# Nanobody variants against a bacterial acyl-CoA-binding protein

Target, bacterial acyl-CoA-binding protein: MADLKAAFAQAQIDVKTITKRPSNDDFLALYSLFKQANDGDVKGSRPGMLDMIGRAKYDAWAKLKGTSADKAQQQYIDKVASLLKTHK

Starting nanobody, numbered sequentially along the chain: QVQLVESGGGVVQPGRSLRLSCAASGFKLFFYDVGWYRQAPGKQRELVARISSDGSTTNYADSVKGRFTISRDNSKNTMYLQMNSLKPEDTAVYYCAAFEVLKDPDDPLYWGQGTQVTVSS

A model of the two together, with the target as the first chain:
């Protein structure tokens, strides 16, 4: 309960125990929630057209603008819990 | 006991081919973008090729474009570098590296120990 940061850290460990590769959308969701939780709202310029993966990551993070660190941490935790049920 | 282990290096004549392998143990490679770096004597380590975690996107240094092909087989926890039309300037120690894509993928998290490739007549 009081250990939201601890649960967030544990989820980062637990997600790596899955045995099936998550979809690219799942990776983007986890990436973006991690960035929002740790770095806050999106920073920097949107990557150029030749960096398609970088653009997808930027856009996914940008969609979370305004989400608090605590909310991003909880959403990350919930996403990992879901993946552990479906991709283990 | 996370490891990346390169193999397949050697001495070859110009114009010939080599295939490097990088086997991962202690972790699932499908969580990582992976790349090959090389370092010639007296030079800084440079990125040669990078492949995304699902294998769908590749990037190459201009100096190897059209000659080298990076690939991966996530079921074997391994990645490869096919090096064709080798030139003396390709002589270097080649390192495999893994980038953690769930956080910030610009810096490799894990490195192999390297394998020597020497191209000489």
């Amino acid at each position: 309960m009081a250990d939201l940061k601890a649960a967030f850290a544990q989820a980062q460990i637990d997600v790596k125990t899955i045995t099936k590769r998550p979809s690219n959308d799942d990776f983007l969701a986890l990436y973006s929630l991690f960035k929002q939780a740790n770095d806050g709202d999106v920073k920097g310029s949107r990557p150029g057209m030749l960096d398609m993966i970088g653009r997808a990551k930027y856009d996914a993070w940008a969609k979370l603008k305004g989400t608090s660190a605590d909310k991003a941490q909880q959403q990350y935790i919930d996403k990992v819990a879901s993946l552990l049920k479906t991709h283990k | 006991q996370v490891q990346l282990v390169e193999s397949g290096g050697g001495v070859v004549q110009p114009g010939r081919s080599l295939r490097l392998s990088c086997a991962a143990s202690g972790f699932k490679l499908f969580f990582y973008d992976v790349g090959w770096y090389r370092q010639a004597p007296g030079k800084q380590r440079e990125l040669v090729a990078r492949i995304s975690s699902d294998g769908s996107t590749t990037n190459y240094a201009d100096s190897v474009k059209g000659r080298f092909t990076i690939s991966r087989d996530n079921s074997k926890n391994t990645m490869y570098l096919q090096m064709n039309s080798l030139k003396p300037e390709d002589t270097a120690v080649y390192y495999c590296a893994a980038f953690e894509v769930l956080k910030d993928p610009d810096d490799p998290l894990y490195w192999g120990q390297g394998t020597q490739v020497t191209v000489s007549s």

All structures and outcomes here are computed predictions, with no experimental measurement behind them.

1. K to F at position 103, in CDR3, ranks lower than the starting design, which remains the current lead. The lysine rests against target F34. Although another aromatic ring might seem a natural partner there, the mutant cannot be placed reliably on the target, so its contacts offer no explanation.

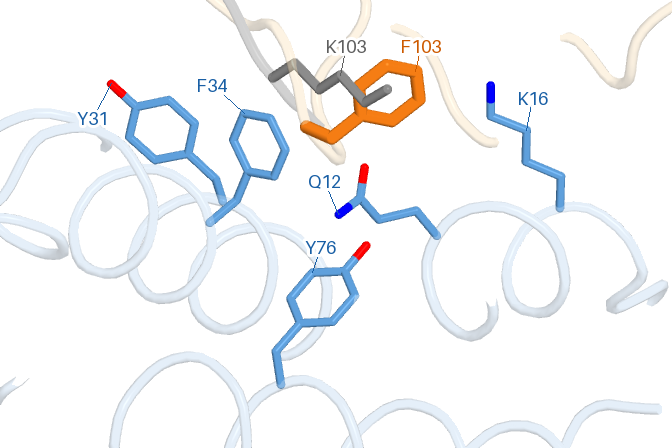
K to F at position 103 near target Y31, F34 and Y76, with the old side chain gray, the new one orange and target residues blue. Here and below, any dashes link polar atoms that lie close in one sampled model; the description keeps to bonds found in a majority of the models.

2. S to K at position 53, in CDR2, is expected to reduce affinity. The serine hydrogen-bonds to target R21, while the mutant has no dependable modelled position. A long, positive side chain is plausibly a poor neighbour for that arginine.

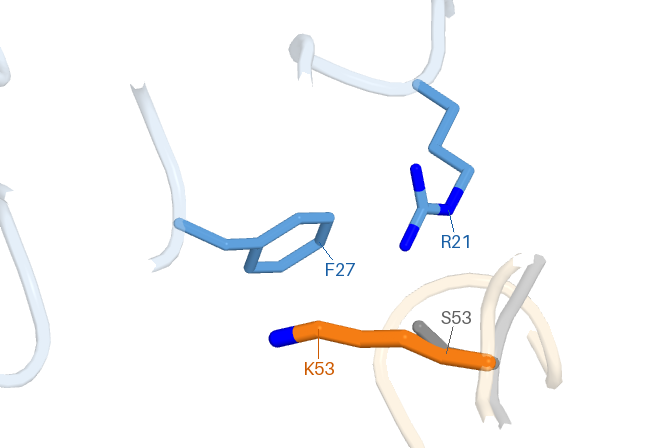
S to K at position 53 near target R21 and F27, with the mutant laid onto the earlier design's pose.

3. T to S at position 57, in CDR2, is expected to enhance affinity, and this mutant becomes the current lead. Threonine lies against target I53, whereas serine, a methyl group smaller, only grazes it. Elsewhere, binder D104 gains a hydrogen bond to target Y31 and a salt bridge to target K57. The smaller residue may let CDR3 settle more favorably.

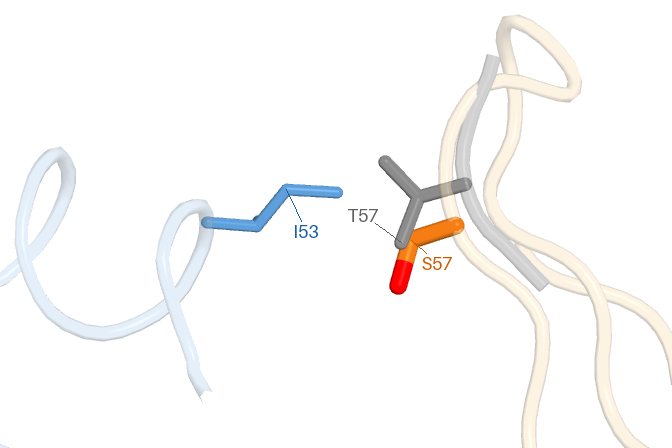
T to S at position 57 beside target I53.

4. With V to K at position 101, in CDR3, predicted affinity is lower. Both side chains contact target F27, but lysine also brings a positive charge close to target R21. Repulsion is a likely cost.

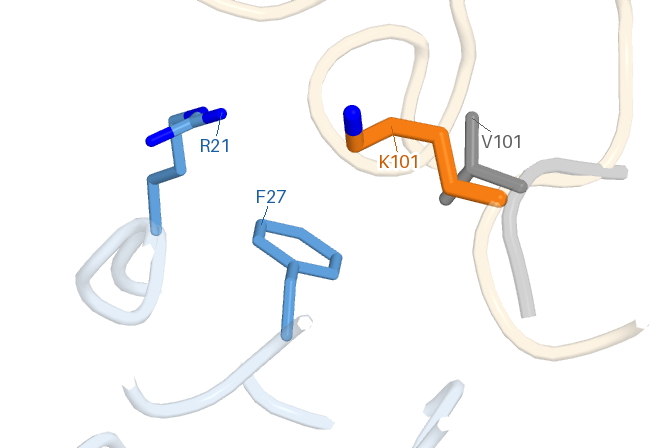
V to K at position 101 near target R21 and F27.

5. E to D at position 100, in CDR3, ranks far higher and is carried forward. Either acid forms a salt bridge with target K16, but with aspartate, binder Y32 also hydrogen-bonds to that lysine. The shorter side chain may draw K16 within reach of both partners. The gain comes even though binder D104 loses its hydrogen bond to target Y31 and its salt bridge to target K35.

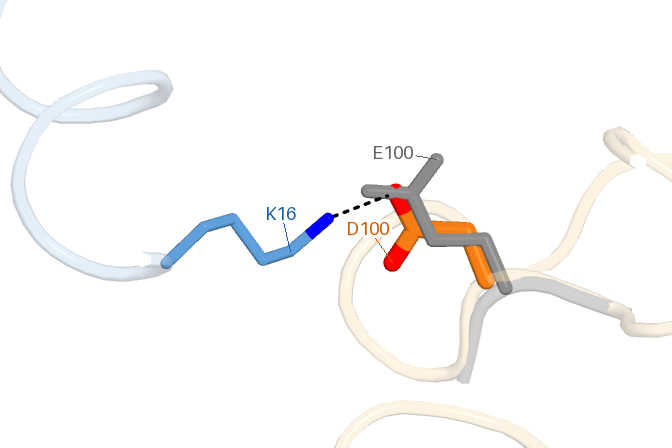
E to D at position 100 beside target K16.

6. S to W at position 57 is expected to hurt, so serine stays. Tryptophan makes fuller contact with target I53, and binder D54 comes to rest against target R21, but the salt bridge from binder D104 to target K57 disappears. Threonine also lacks that bridge, which suggests that bulk here compromises the fit of CDR3.

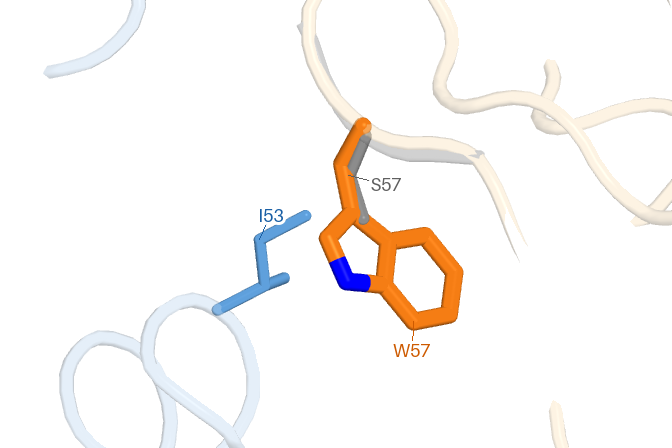
S to W at position 57 beside target I53.

7. S to G at position 52, in CDR2, ranks lower. Serine only brushes target I53, and glycine makes no lasting contact. Binder F30 loses target P22, while binder D104 switches its salt bridge from target K57 to K35. Glycine's flexibility may loosen a loop that helps position the rest of the interface.

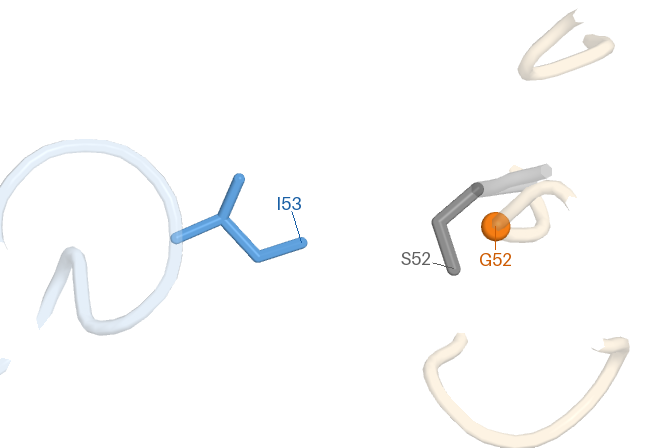
S to G at position 52 near target I53.

8. Predicted affinity is lower for F to Y at position 31, in CDR1. Phenylalanine nestles against target K16, I18 and F27. Tyrosine trades the I18 contact for target V15 and hydrogen-bonds to its backbone. Binder L102 also reaches V15, and binder D104 picks up target Y31 and K35 but loses its bridge to K57. Making room for the hydroxyl may cost more than the new contacts repay.

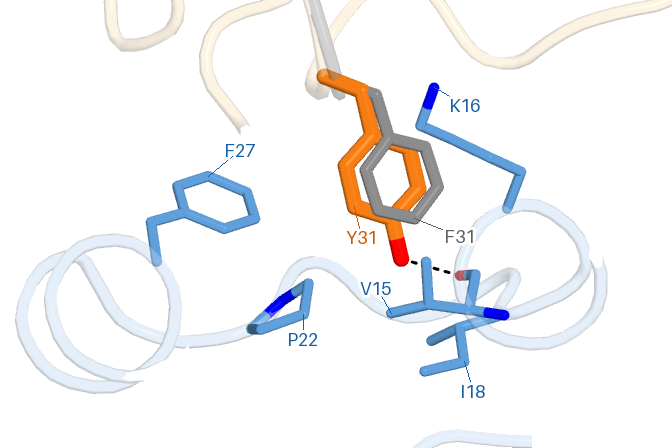
F to Y at position 31 among target V15, K16, I18 and F27.

9. D to Y at position 54, in CDR2, is expected to help and joins the current lead. Aspartate offers a hydrogen bond to target N24. Tyrosine bonds to N24 through its backbone and spreads its side chain over target N24, F27, L28, I53 and K57. Covering this partly hydrophobic patch probably explains the gain. Binder S53 now uses its backbone to bond to target R21, and binder L102 gains contact with target V15.

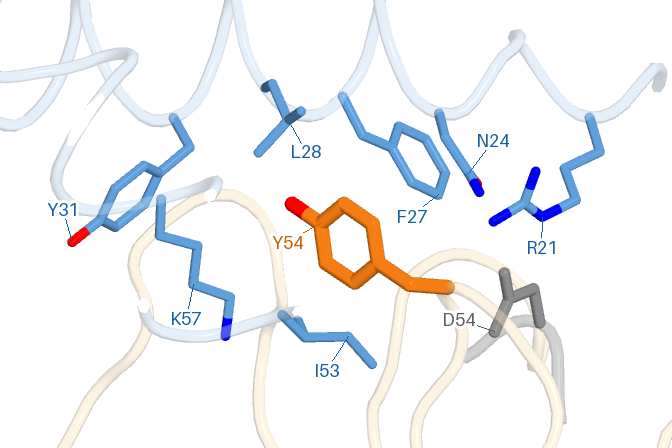
D to Y at position 54 among target N24, F27, L28, I53 and K57, with the old binder laid onto the new pose.

10. F to Y at position 30, in CDR1, is expected to reduce affinity sharply. Phenylalanine lies along the target loop at T19, K20, R21 and P22. Tyrosine keeps only R21 of these and hydrogen-bonds to the backbone of target I18. Binder F31 gains target P22, but binder K28 loses target T19. Satisfying the hydroxyl seems to pull the ring out of its broad contact with the loop.

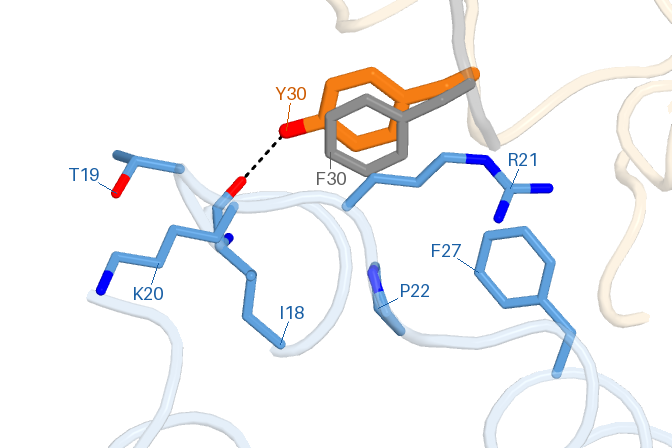
F to Y at position 30 beside target residues I18 to P22.

11. D to S at position 100 ranks far lower. Serine cannot reproduce the salt bridge to target K16, and no convincing bound arrangement emerges for the mutant. Taken with the glutamate result, this suggests that both negative charge and side-chain length matter here.

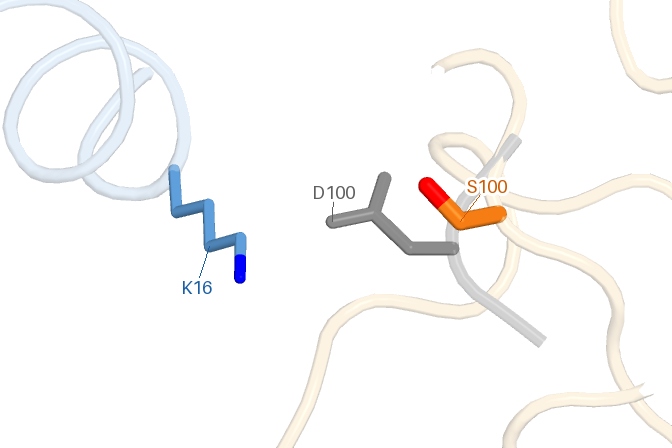
D to S at position 100 beside target K16.

12. With S to W at position 53, predicted affinity is much lower. The backbone hydrogen bond to target R21 survives, and the indole adds contact with target N24 and F27. However, binder Y54 loses target F27 and K57, and binder V101 also loses F27. Tryptophan appears to compete for surface that other binder residues already cover.

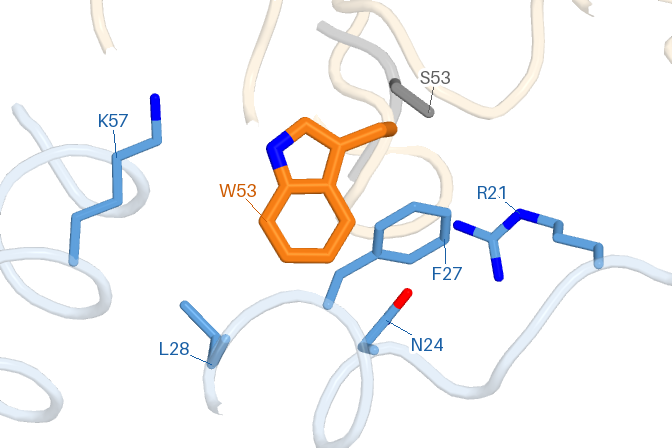
S to W at position 53 near target R21, N24 and F27.

13. K to L at position 28, in CDR1, is expected to hurt considerably. The lysine leans on target T19, and with leucine the binder's placement becomes uncertain. That modest contact does not explain so large an effect.

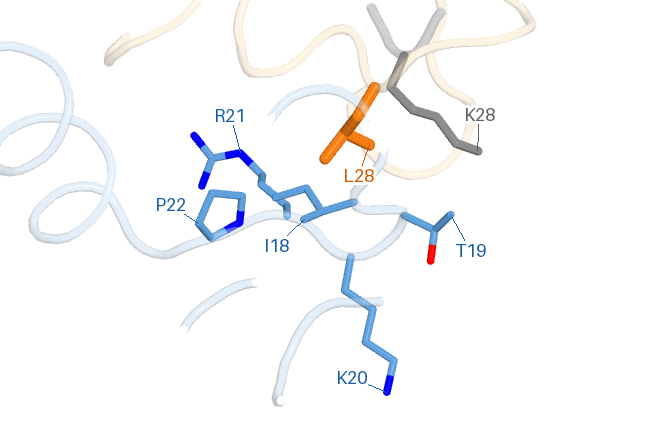
K to L at position 28 near target residues I18 to P22.

14. D to V at position 104, in CDR3, ranks far lower. Aspartate sits against target Y31 and K57 and forms a salt bridge with the latter, whereas valine merely skims target F34. Target K57 now pairs with binder D33 but also lies near the positive binder R50. Binder S52 gains target I53, yet binder K28 loses target T19, and binder V101 and L102 both lose target F27. The acid may help orient the whole nanobody.

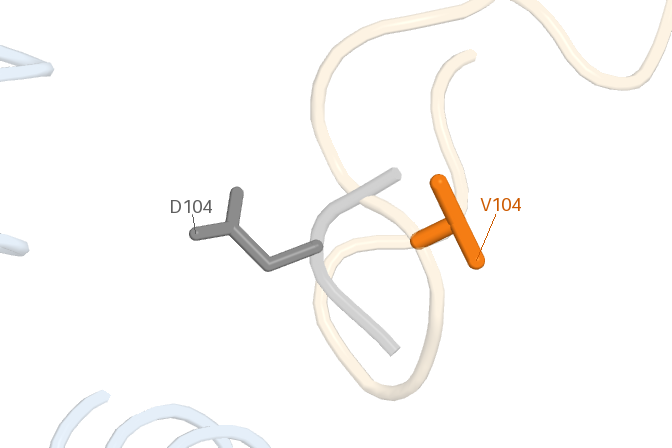
D to V at position 104, with the old binder laid onto the new pose.

15. L to V at position 102, in CDR3, is expected to reduce affinity greatly. Leucine spans target V15, F27 and L30, while valine reaches only L30. Binder Y54 also loses its backbone hydrogen bond to target N24. Valine is hydrophobic too, but it is probably too short to fill this space between the target's helices.

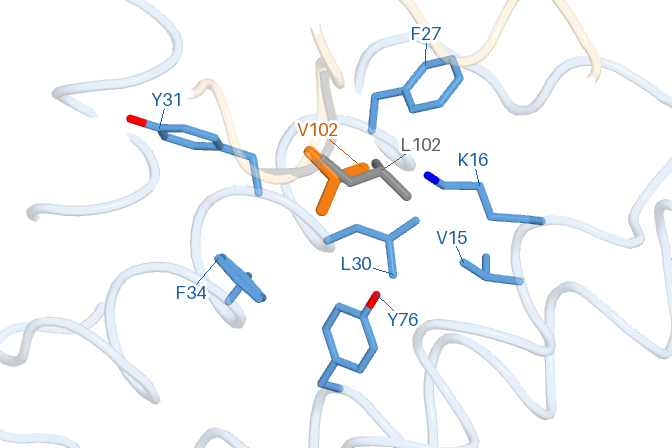
L to V at position 102 among target V15, F27 and L30.

16. V to F at position 101 ranks lower. Phenylalanine keeps the contact with target F27 and adds target K57, including a hydrogen bond from the binder's backbone. Binder D104 gains a hydrogen bond to target Y31. Binder Y54 reaches target A56 but gives up F27, K57 and its bond to N24, so the larger ring probably pushes that tyrosine aside.

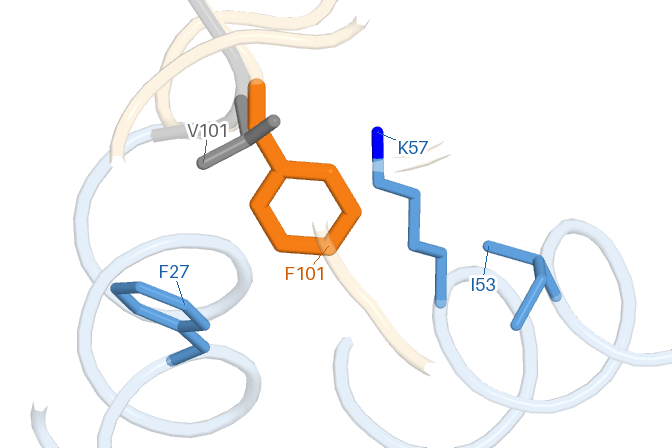
V to F at position 101 near target F27, I53 and K57.

17. K to L at position 103 is expected to hurt, leaving the current lead unchanged. Both residues touch target F34, but in the mutant binder L102 loses target V15. Since phenylalanine also ranks lower here, lysine's flexibility or charge may suit this spot, though the contacts do not settle why.

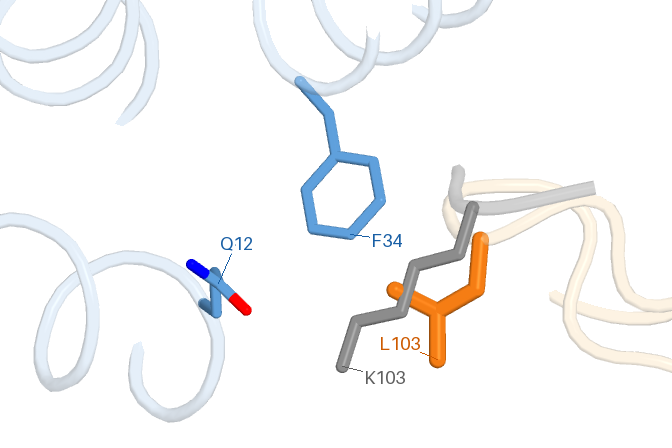
K to L at position 103 near target Q12 and F34.

The best design overall is mutant 9, which combines T to S at position 57, E to D at position 100 and D to Y at position 54. It ranks far higher than the start, and its interface is predicted with confidence.

Final nanobody: QVQLVESGGGVVQPGRSLRLSCAASGFKLFFYDVGWYRQAPGKQRELVARISSYGSSTNYADSVKGRFTISRDNSKNTMYLQMNSLKPEDTAVYYCAAFDVLKDPDDPLYWGQGTQVTVSS

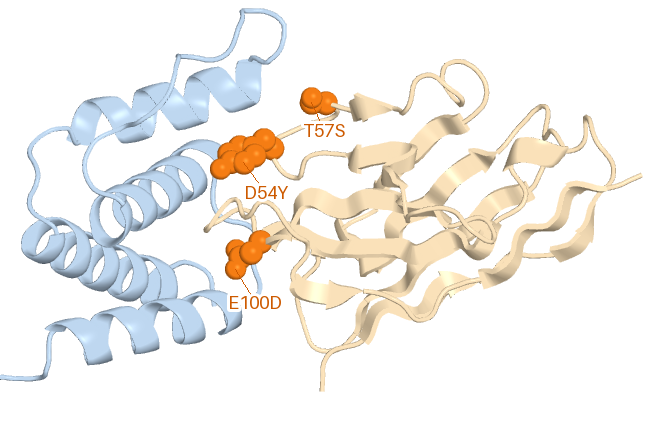
The final complex, with the target pale blue, the binder pale orange and the side chains that differ from the start shown as orange spheres.

Against this target, the predictions favor closely fitted side chains around target F27: phenylalanine at binder position 31, tyrosine at 54, compact valine at 101 and the longer leucine at 102. They also favor acids facing the target's lysines, with binder D100, assisted by Y32, holding target K16, and binder D104 pairing with target K57. The target loop from T19 to P22 is best served by binder F30 and K28, and target F34 by binder K103. Serine is the preferred residue among those tried at binder positions 52, 53 and 57.

The predictions argue against adding hydroxyls to the binder's rings at 30 and 31, introducing positive charge near target R21, removing the acids at 100 and 104, shortening L102, or making 28 or 103 hydrophobic. Large aromatics at binder positions 53, 57 and 101 are also disfavored, apparently because their local gains come at the expense of contacts elsewhere.